# Side-chain swaps in a minibinder against a hexosyltransferase

The target is a hexosyltransferase from Tigriopus californicus.

Target sequence: MEWTLRNCSHIKWILKADDDVMINPYSFHKFLQRRKRRDTSIHGLIIKNGTVRRDLDDKWYTTELEFSEPNYPSYCQGTTYLLSARTIRRLLEVQRQDPKPPFVWEDIYFTGILAKQAHVKLSGMNSMIRLDYHPPIRKGWYFVGTHNLSQANLKNGSQIIWNSMRNYTSLPTI

Starting binder sequence: RPRPRSGTLIIVVYDTGDDDDDPVDYAIIVNGKVVISQRIVDPDDLDEFFEQWQRWYDEYLEARNR

In silico complex, binder last:
Amino acid sequence: MEWTLRNCSHIKWILKADDDVMINPYSFHKFLQRRKRRDTSIHGLIIKNGTVRRDLDDKWYTTELEFSEPNYPSYCQGTTYLLSARTIRRLLEVQRQDPKPPFVWEDIYFTGILAKQAHVKLSGMNSMIRLDYHPPIRKGWYFVGTHNLSQANLKNGSQIIWNSMRNYTSLPTI
Amino acid sequence: RPRPRSGTLIIVVYDTGDDDDDPVDYAIIVNGKVVISQRIVDPDDLDEFFEQWQRWYDEYLEARNR
């Protein structure tokens, strides 16, 4: 994130995703064209009142020393989220002023804890983000694939999804 | 959810000038490396970007699943 800002001062938008996420570039481009110039939100799939995992067997186990509250602040799920370069600069400025090390879970830290400290709002993209491998059926809406493709026909499944994304502009309006 | 394999994909959108009508550049960065870059002026440029990304992604996932 910081590397990207140092390399290009004219950066407008950044979309973070896991490397196995499929994103429809046509829908993404259209979404960006509709954003306000001074957009200061983080757009994503919002998780509210996420329970801190205290069981040692849990993949996301977190000690009370790491985070003392029973619930996380609202955050964007780490699969994918979108923010402007202006918003990133604001988050990084607040981070530099905070002596504490970053929290262990990047999505909760960056889009939750740090965003709250920086007074950055979250904006839901639930209608545009899919966490399953089924192709999107809605015309003009966005698709975010998941690594759930790994078991069920990965090679052919991804091609079907790519073709579905390409054909959205040609689908009937019904 | 199983612990995912390491990897972050970033799409960066750049202004090429000060005007709203000026073209934008799209870049895909994976694990700190720019893997695709495309200037978007018209719809054909989006098609080209999509084709490049689809090919890269299919190869990347295949290699990652090894």

Nothing here is measured: every structure and every effect on binding is a computed prediction.

## Asp20Leu/Leu46Lys

Problem: Might the binder's Asp20Leu/Leu46Lys variant be expected to bind the target more poorly than the starting design?

Solution: Yes, poorer binding is expected, so the start remains the parent sequence. Binder loop residue 20 loses its salt bridge to target Arg37. In the binder's helix, Leu46 rests against target Tyr26 and His29, whereas lysine keeps only His29. Either loss could be responsible.

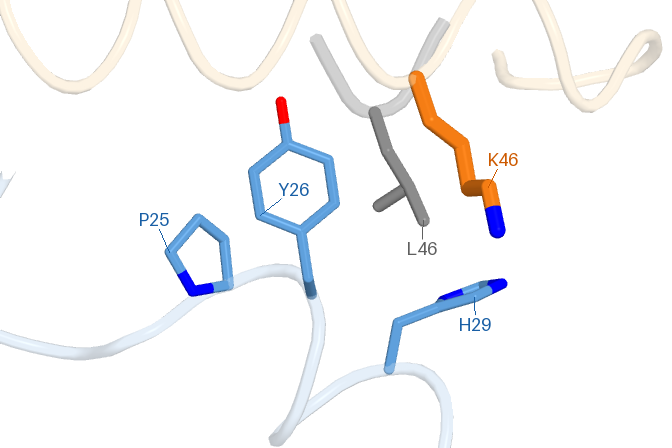
Leu46Lys beside target Pro25, Tyr26 and His29, with the old side chain gray, the new one orange and target residues blue. Here and below, any dashes link polar atoms that lie close in one sampled model; the text follows the consensus of the predictions, so the two can differ.

## Arg1Asn/Gln54Trp

Problem: Classify the predicted effect of Arg1Asn/Gln54Trp on binding as increased, decreased or unchanged.

Solution: Essentially unchanged, and the parent sequence stays. The binder's terminal Asn1 finds a hydrogen bond to target Tyr75. In the helix, Trp54 trades a hydrogen bond to target Gln159 for packing and still touches target Trp162. Gains and losses may cancel.

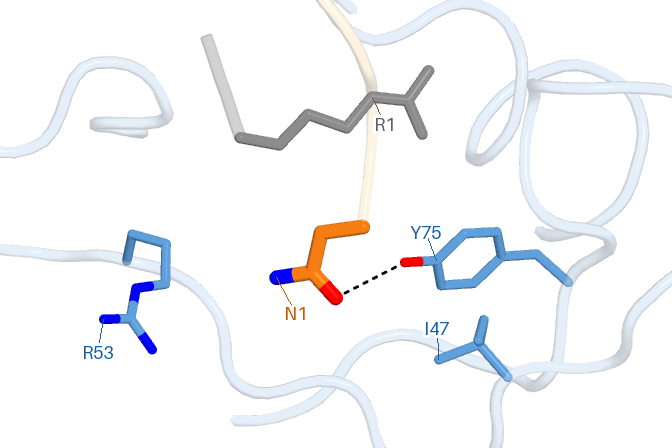
Arg1Asn near target Ile47, Arg53 and Tyr75, with the old binder laid onto the new pose.

## Arg1Met/Leu46Glu

Problem: If we introduce Arg1Met/Leu46Glu, does predicted binding go down?

Solution: Yes, it drops, and neither swap is kept. Binder residue 1 has little contact to lose, but Glu46 keeps target Tyr26 while losing His29. That patch may prefer leucine's nonpolar bulk, although the swaps are not tested separately.

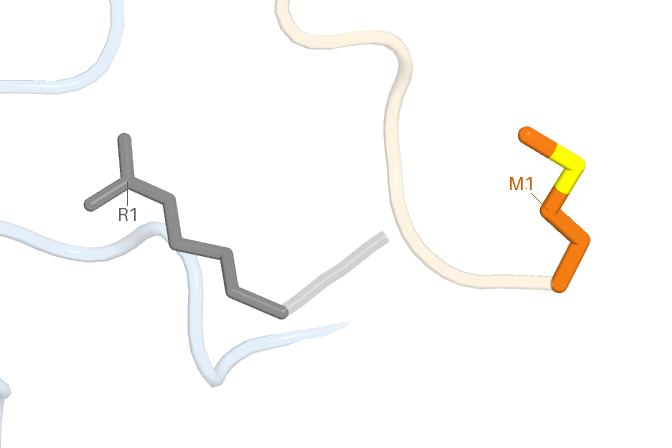
Arg1Met, with the old binder laid onto the new pose and no target residue close enough to draw.

## Asp58Val/Tyr60Lys

Problem: Might Asp58Val/Tyr60Lys be expected to weaken binding?

Solution: No; binding should be similar, and the parent sequence stands. In the binder's helix, valine cannot make Asp58's hydrogen bonds to target Ser158 and Trp162. Lys60, like the tyrosine, lies against target Asp19, now hydrogen-bonding to its backbone. Either Asp58's bonds matter little or lysine's favorable charge compensates.

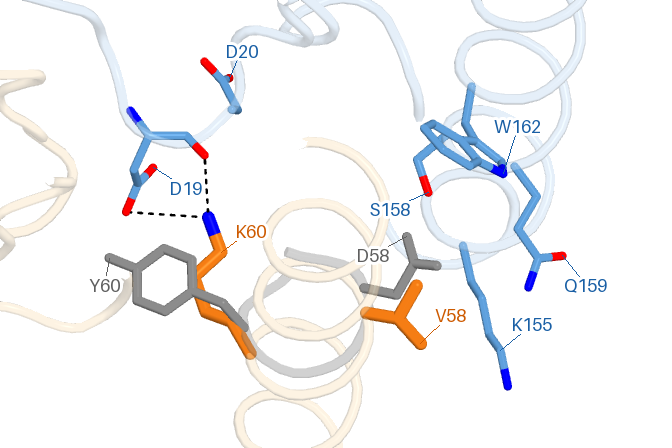
Asp58Val/Tyr60Lys with target Asp19, Asp20, Ser158 and Trp162.

## Arg3Glu/Val12Met

Problem: Does Arg3Glu/Val12Met leave predicted binding increased, decreased or unchanged?

Solution: About unchanged, so neither swap carries forward. Binder Glu3, in a previously unengaged loop position, forms a salt bridge with target Lys59. On the first strand, the longer Met12 reaches target Thr4 and Ile14 as well as Ile11. The added contacts bring no evident benefit.

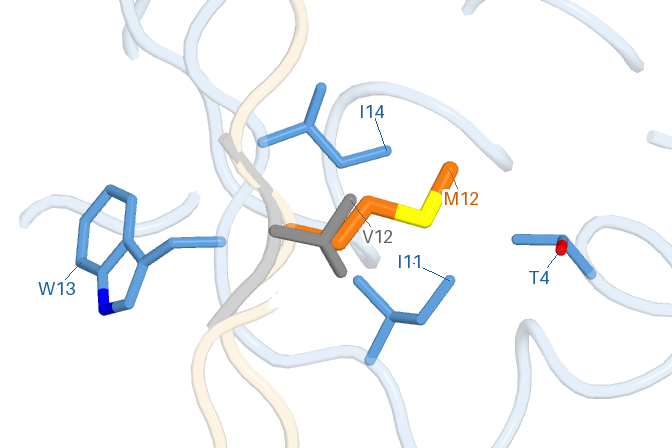
Val12Met among target Thr4, Ile11, Trp13 and Ile14.

## Pro2Phe/Leu9Met

Problem: So if we introduce Pro2Phe/Leu9Met, does binding go down in the model?

Solution: No, it goes up, and this variant becomes the parent sequence. On the binder's first strand, Met9 keeps the backbone hydrogen bonding and packing with target Ala17 and also reaches target Ile23. Flexible methionine may fill this nonpolar site better than branched leucine. Elsewhere, binder Thr16 gains contact with target Leu32 and Gln33. Binder residue 2 has no lasting contact before or after, yet could contribute indirectly.

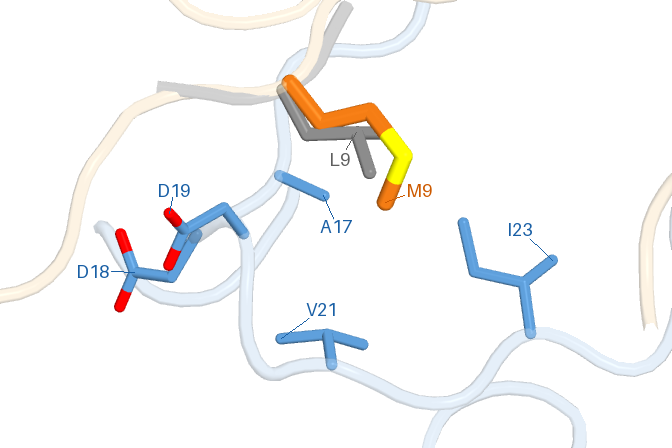
Leu9Met near target Ala17, Val21 and Ile23.

## Tyr26Gln/Tyr57Gly

Problem: Might Tyr26Gln/Tyr57Gly be expected to bind more poorly than this new parent sequence?

Solution: Yes, poorer binding is expected, and both tyrosines stay. On the binder's second strand, residue 26 loses its hydrogen bond to target His29. In the helix, Tyr57 hydrogen-bonds to the backbone of target Asp19 and Val21 and packs against both, along with Met22. Glycine does none of this, and the binder shifts position. Losing the ring and hydroxyl at 57 is a plausible cause, as is glycine's tendency to loosen helices.

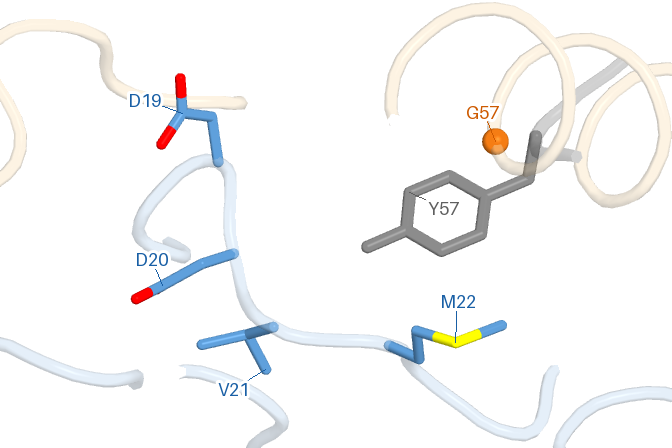
Tyr57Gly beside target Asp19, Asp20, Val21 and Met22.

## Tyr60His/Arg64Lys

Problem: Classify the computed effect of Tyr60His/Arg64Lys on binding as increased, decreased or unchanged.

Solution: Roughly unchanged; we keep the parent sequence. Although the binder moves, His60 retains packing and hydrogen bonding with target Asp19. Further along the helix, Lys64 keeps a salt bridge to target Asp19 but loses the one to Asp20. These conservative swaps seem to serve the acidic loop adequately.

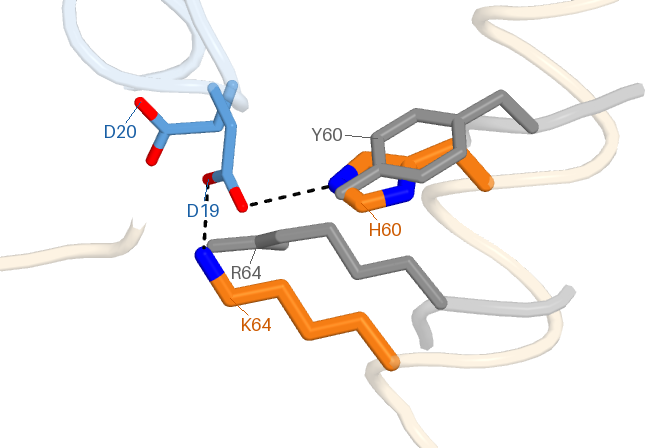
Tyr60His/Arg64Lys facing target Asp19 and Asp20.

## Val30Leu/Asn31Glu

Problem: If we make Val30Leu/Asn31Glu, does predicted binding fall?

Solution: Yes, it falls, so both swaps are dropped. At the end of the binder's second strand, Leu30 only grazes target Asp19, while Glu31 loses asparagine's faint contact with it. Charge repulsion is possible, but such marginal contacts do not explain the result.

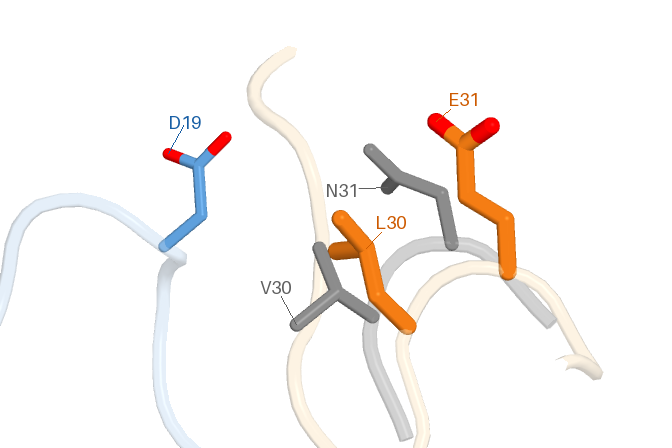
Val30Leu/Asn31Glu near target Asp19.

## Asp47Asn/Tyr60Trp

Problem: Should we expect Asp47Asn/Tyr60Trp to bind more poorly?

Solution: No; binding should be similar, and the parent sequence is retained. Binder helix residue 47 only brushes target Tyr26 either way. Trp60 packs against target Asp19 without tyrosine's hydrogen bond, which suggests that this bond is dispensable.

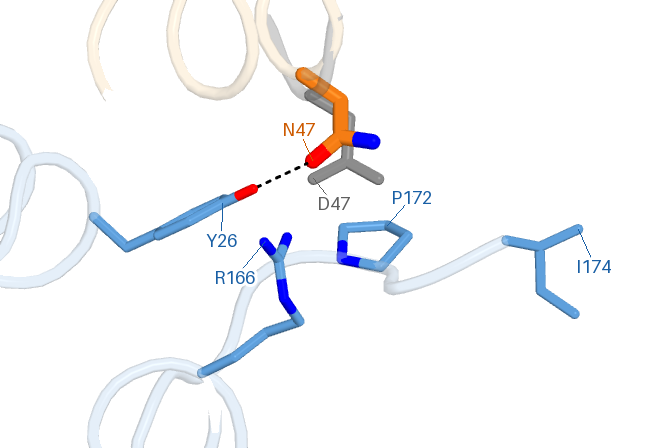
Asp47Asn near target Tyr26, Arg166 and Pro172.

## Thr16Gln/Glu62Lys

Problem: Is predicted binding increased, decreased or unchanged by Thr16Gln/Glu62Lys?

Solution: Decreased, so neither swap is adopted. Binder loop residue 16 loses its packing on target Leu32 and its backbone hydrogen bond to Gln33. In the helix, reversing Glu62's charge breaks a salt bridge with target Lys155 and may repel that lysine. Either could account for the drop.

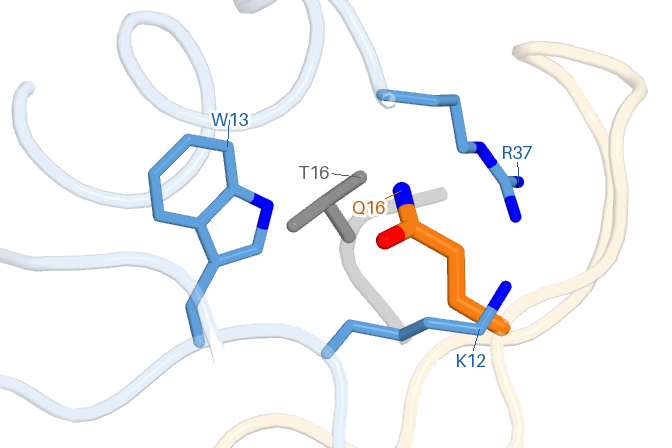
Thr16Gln near target Lys12, Trp13 and Arg37, with the old binder laid onto the new pose.

## Arg3Lys/Leu46Val

Problem: If we introduce Arg3Lys/Leu46Val, does modelled binding go down?

Solution: Yes, it drops, and the parent sequence stays. Binder residue 3 loses contact with target His147. Val46 touches target Tyr26 as well as His29, but the binder shifts and its Val13 leaves target Phe28. Being nonpolar may not suffice at 46: valine is shorter than leucine and less suited to a helix.

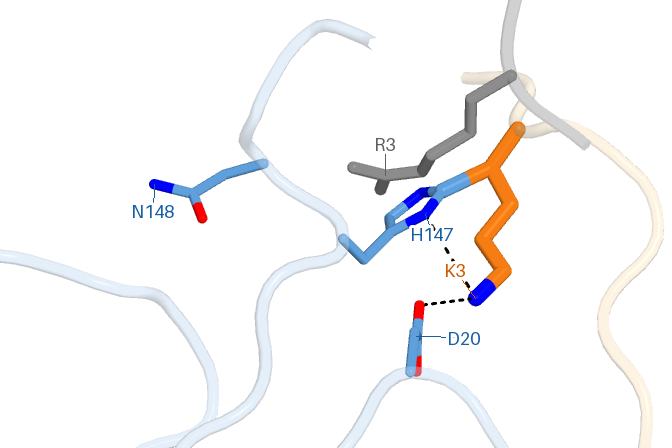
Arg3Lys near target Asp20, His147 and Asn148.

## Asp18Leu/Tyr57Val

Problem: Might the Asp18Leu/Tyr57Val variant be expected to bind more poorly?

Solution: Yes, far poorer binding is expected, and it is set aside. Binder loop residue 18 merely skims the target before and after. Val57 still touches target Met22 but loses the packing and backbone hydrogen bonds at Asp19 and Val21. Tyrosine's reach and hydroxyl again look important. Since the glycine variant suffers less, the partner swap may contribute too.

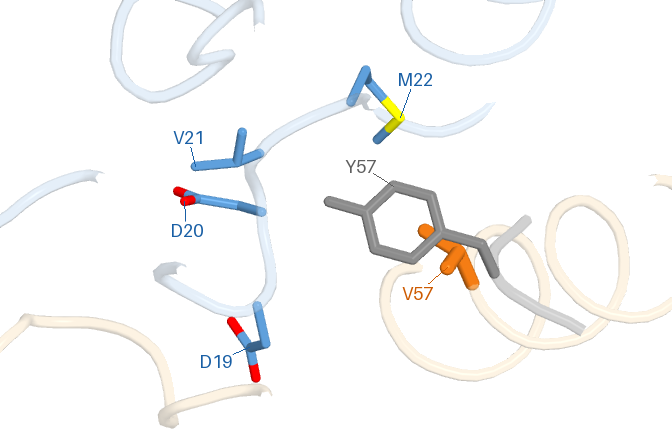
Tyr57Val beside target Asp19, Asp20, Val21 and Met22.

## Asp47Tyr/Arg66Val

Problem: Classify the predicted effect of Asp47Tyr/Arg66Val as increased, decreased or unchanged binding.

Solution: Decreased; the parent sequence stands. Binder Tyr47 gains packing against target Leu171, while terminal residue 66 loses a glancing contact with target Gln151. Elsewhere, binder Ile10 and Thr16 lose contacts. The ring may disturb the fit, but the swapped residues' own contacts offer no clear explanation.

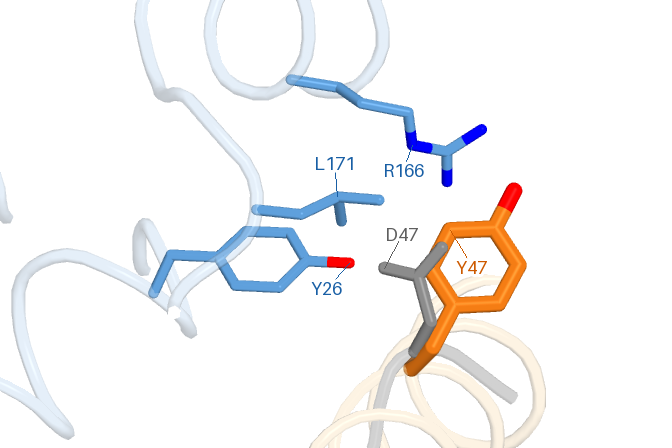
Asp47Tyr with target Tyr26, Arg166 and Leu171.

## Gly7Ser/Ile11Ala

Problem: So with Gly7Ser/Ile11Ala, does predicted binding go down?

Solution: No, it holds about steady, though the variant is not adopted. On the binder's first strand, Ala11 loses isoleucine's packing against target Leu15 and Phe28 and its backbone pairing with Leu15. Just before the strand, Ser7 rests on target Asp18 instead of hydrogen-bonding to Asp19. The binder shifts and its Thr8 takes over the pairing with target Asp19, which may offset the losses.

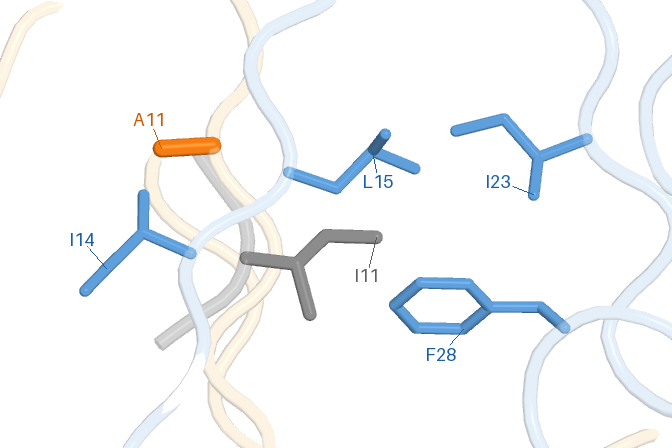
Ile11Ala near target Ile14, Leu15, Ile23 and Phe28.

## Arg3Phe/Tyr14Arg

Problem: Might Arg3Phe/Tyr14Arg be expected to weaken binding?

Solution: No; it should bind better, and it becomes the parent sequence. Binder Phe3 gives up arginine's contact with target His147. On the first strand, Arg14 only brushes target His10, Ile11 and Lys12, where tyrosine packs against the first two. Binder Tyr26 regains target Phe28, but it also does so in poorer variants, so the contacts leave this gain unexplained.

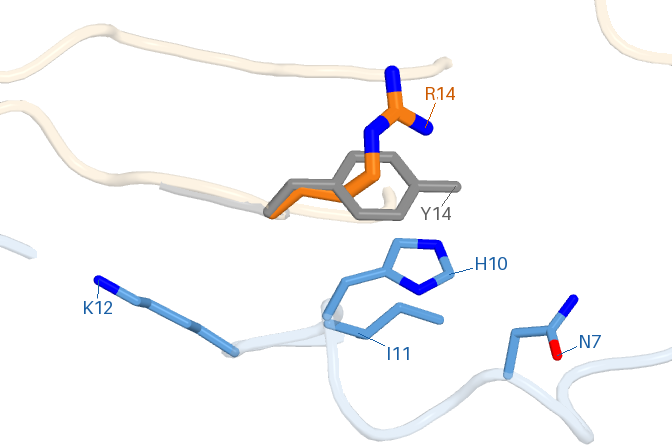
Tyr14Arg near target Asn7, His10, Ile11 and Lys12.

## Arg1Tyr/Glu51Ser

Problem: Against this parent sequence, is predicted binding increased, decreased or unchanged by Arg1Tyr/Glu51Ser?

Solution: Decreased, and neither swap is kept. Binder residue 1 loses a faint contact with target Trp105. Helix residue 51 stays barely within reach of target Arg166 but loses its complementary charge, and binder Trp53 leaves target Phe28. These small changes do not establish a cause.

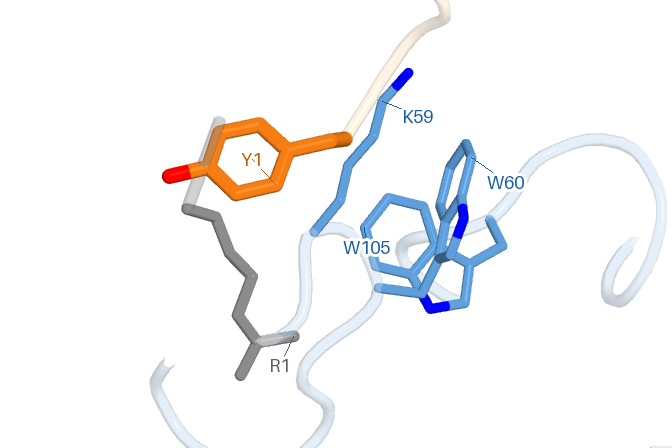
Arg1Tyr near target Lys59, Trp60 and Trp105, with the old binder laid onto the new pose.

## What the predictions favor

The best design carries Pro2Phe/Arg3Phe/Leu9Met/Tyr14Arg. It is predicted to bind better than the start, with a confidently modelled interface.

Final binder sequence: RFFPRSGTMIIVVRDTGDDDDDPVDYAIIVNGKVVISQRIVDPDDLDEFFEQWQRWYDEYLEARNR

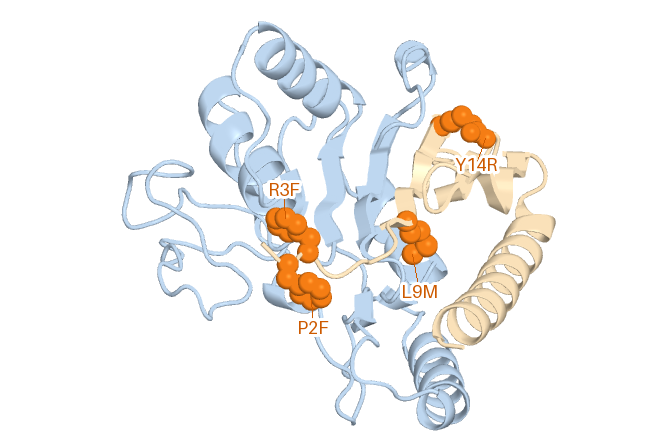
The whole final complex, with the target pale blue, the binder pale orange and side chains that differ from the start as orange spheres.

The predictions favor a binder strand that pairs backbone to backbone with the target between Lys12 and Asp19. Nonpolar Met9, Ile11 and Val13 on that strand meet target Ala17, Leu15, Trp13 and Phe28, although a variant with alanine at 11 holds steady by apparently repositioning.

In the binder's helix, they favor leucine at 46 against target His29 and, above all, tyrosine at 57, whose ring packs on target Val21 and Met22 while it hydrogen-bonds to the target backbone. Binder Phe50 and Trp53 cover target Pro25 and its neighbors, but are never swapped. Facing the target's acidic Asp19, binder position 60 accepts tyrosine, lysine, histidine or tryptophan, and position 64 accepts arginine or lysine.

The predictions argue against shrinking binder residue 57, putting a charged or shorter side chain at 46, and probably removing acidic residues that face target Arg37 or Lys155. Because every swap comes with a partner, these preferences remain inferences, and added contacts alone do not reliably improve predicted binding.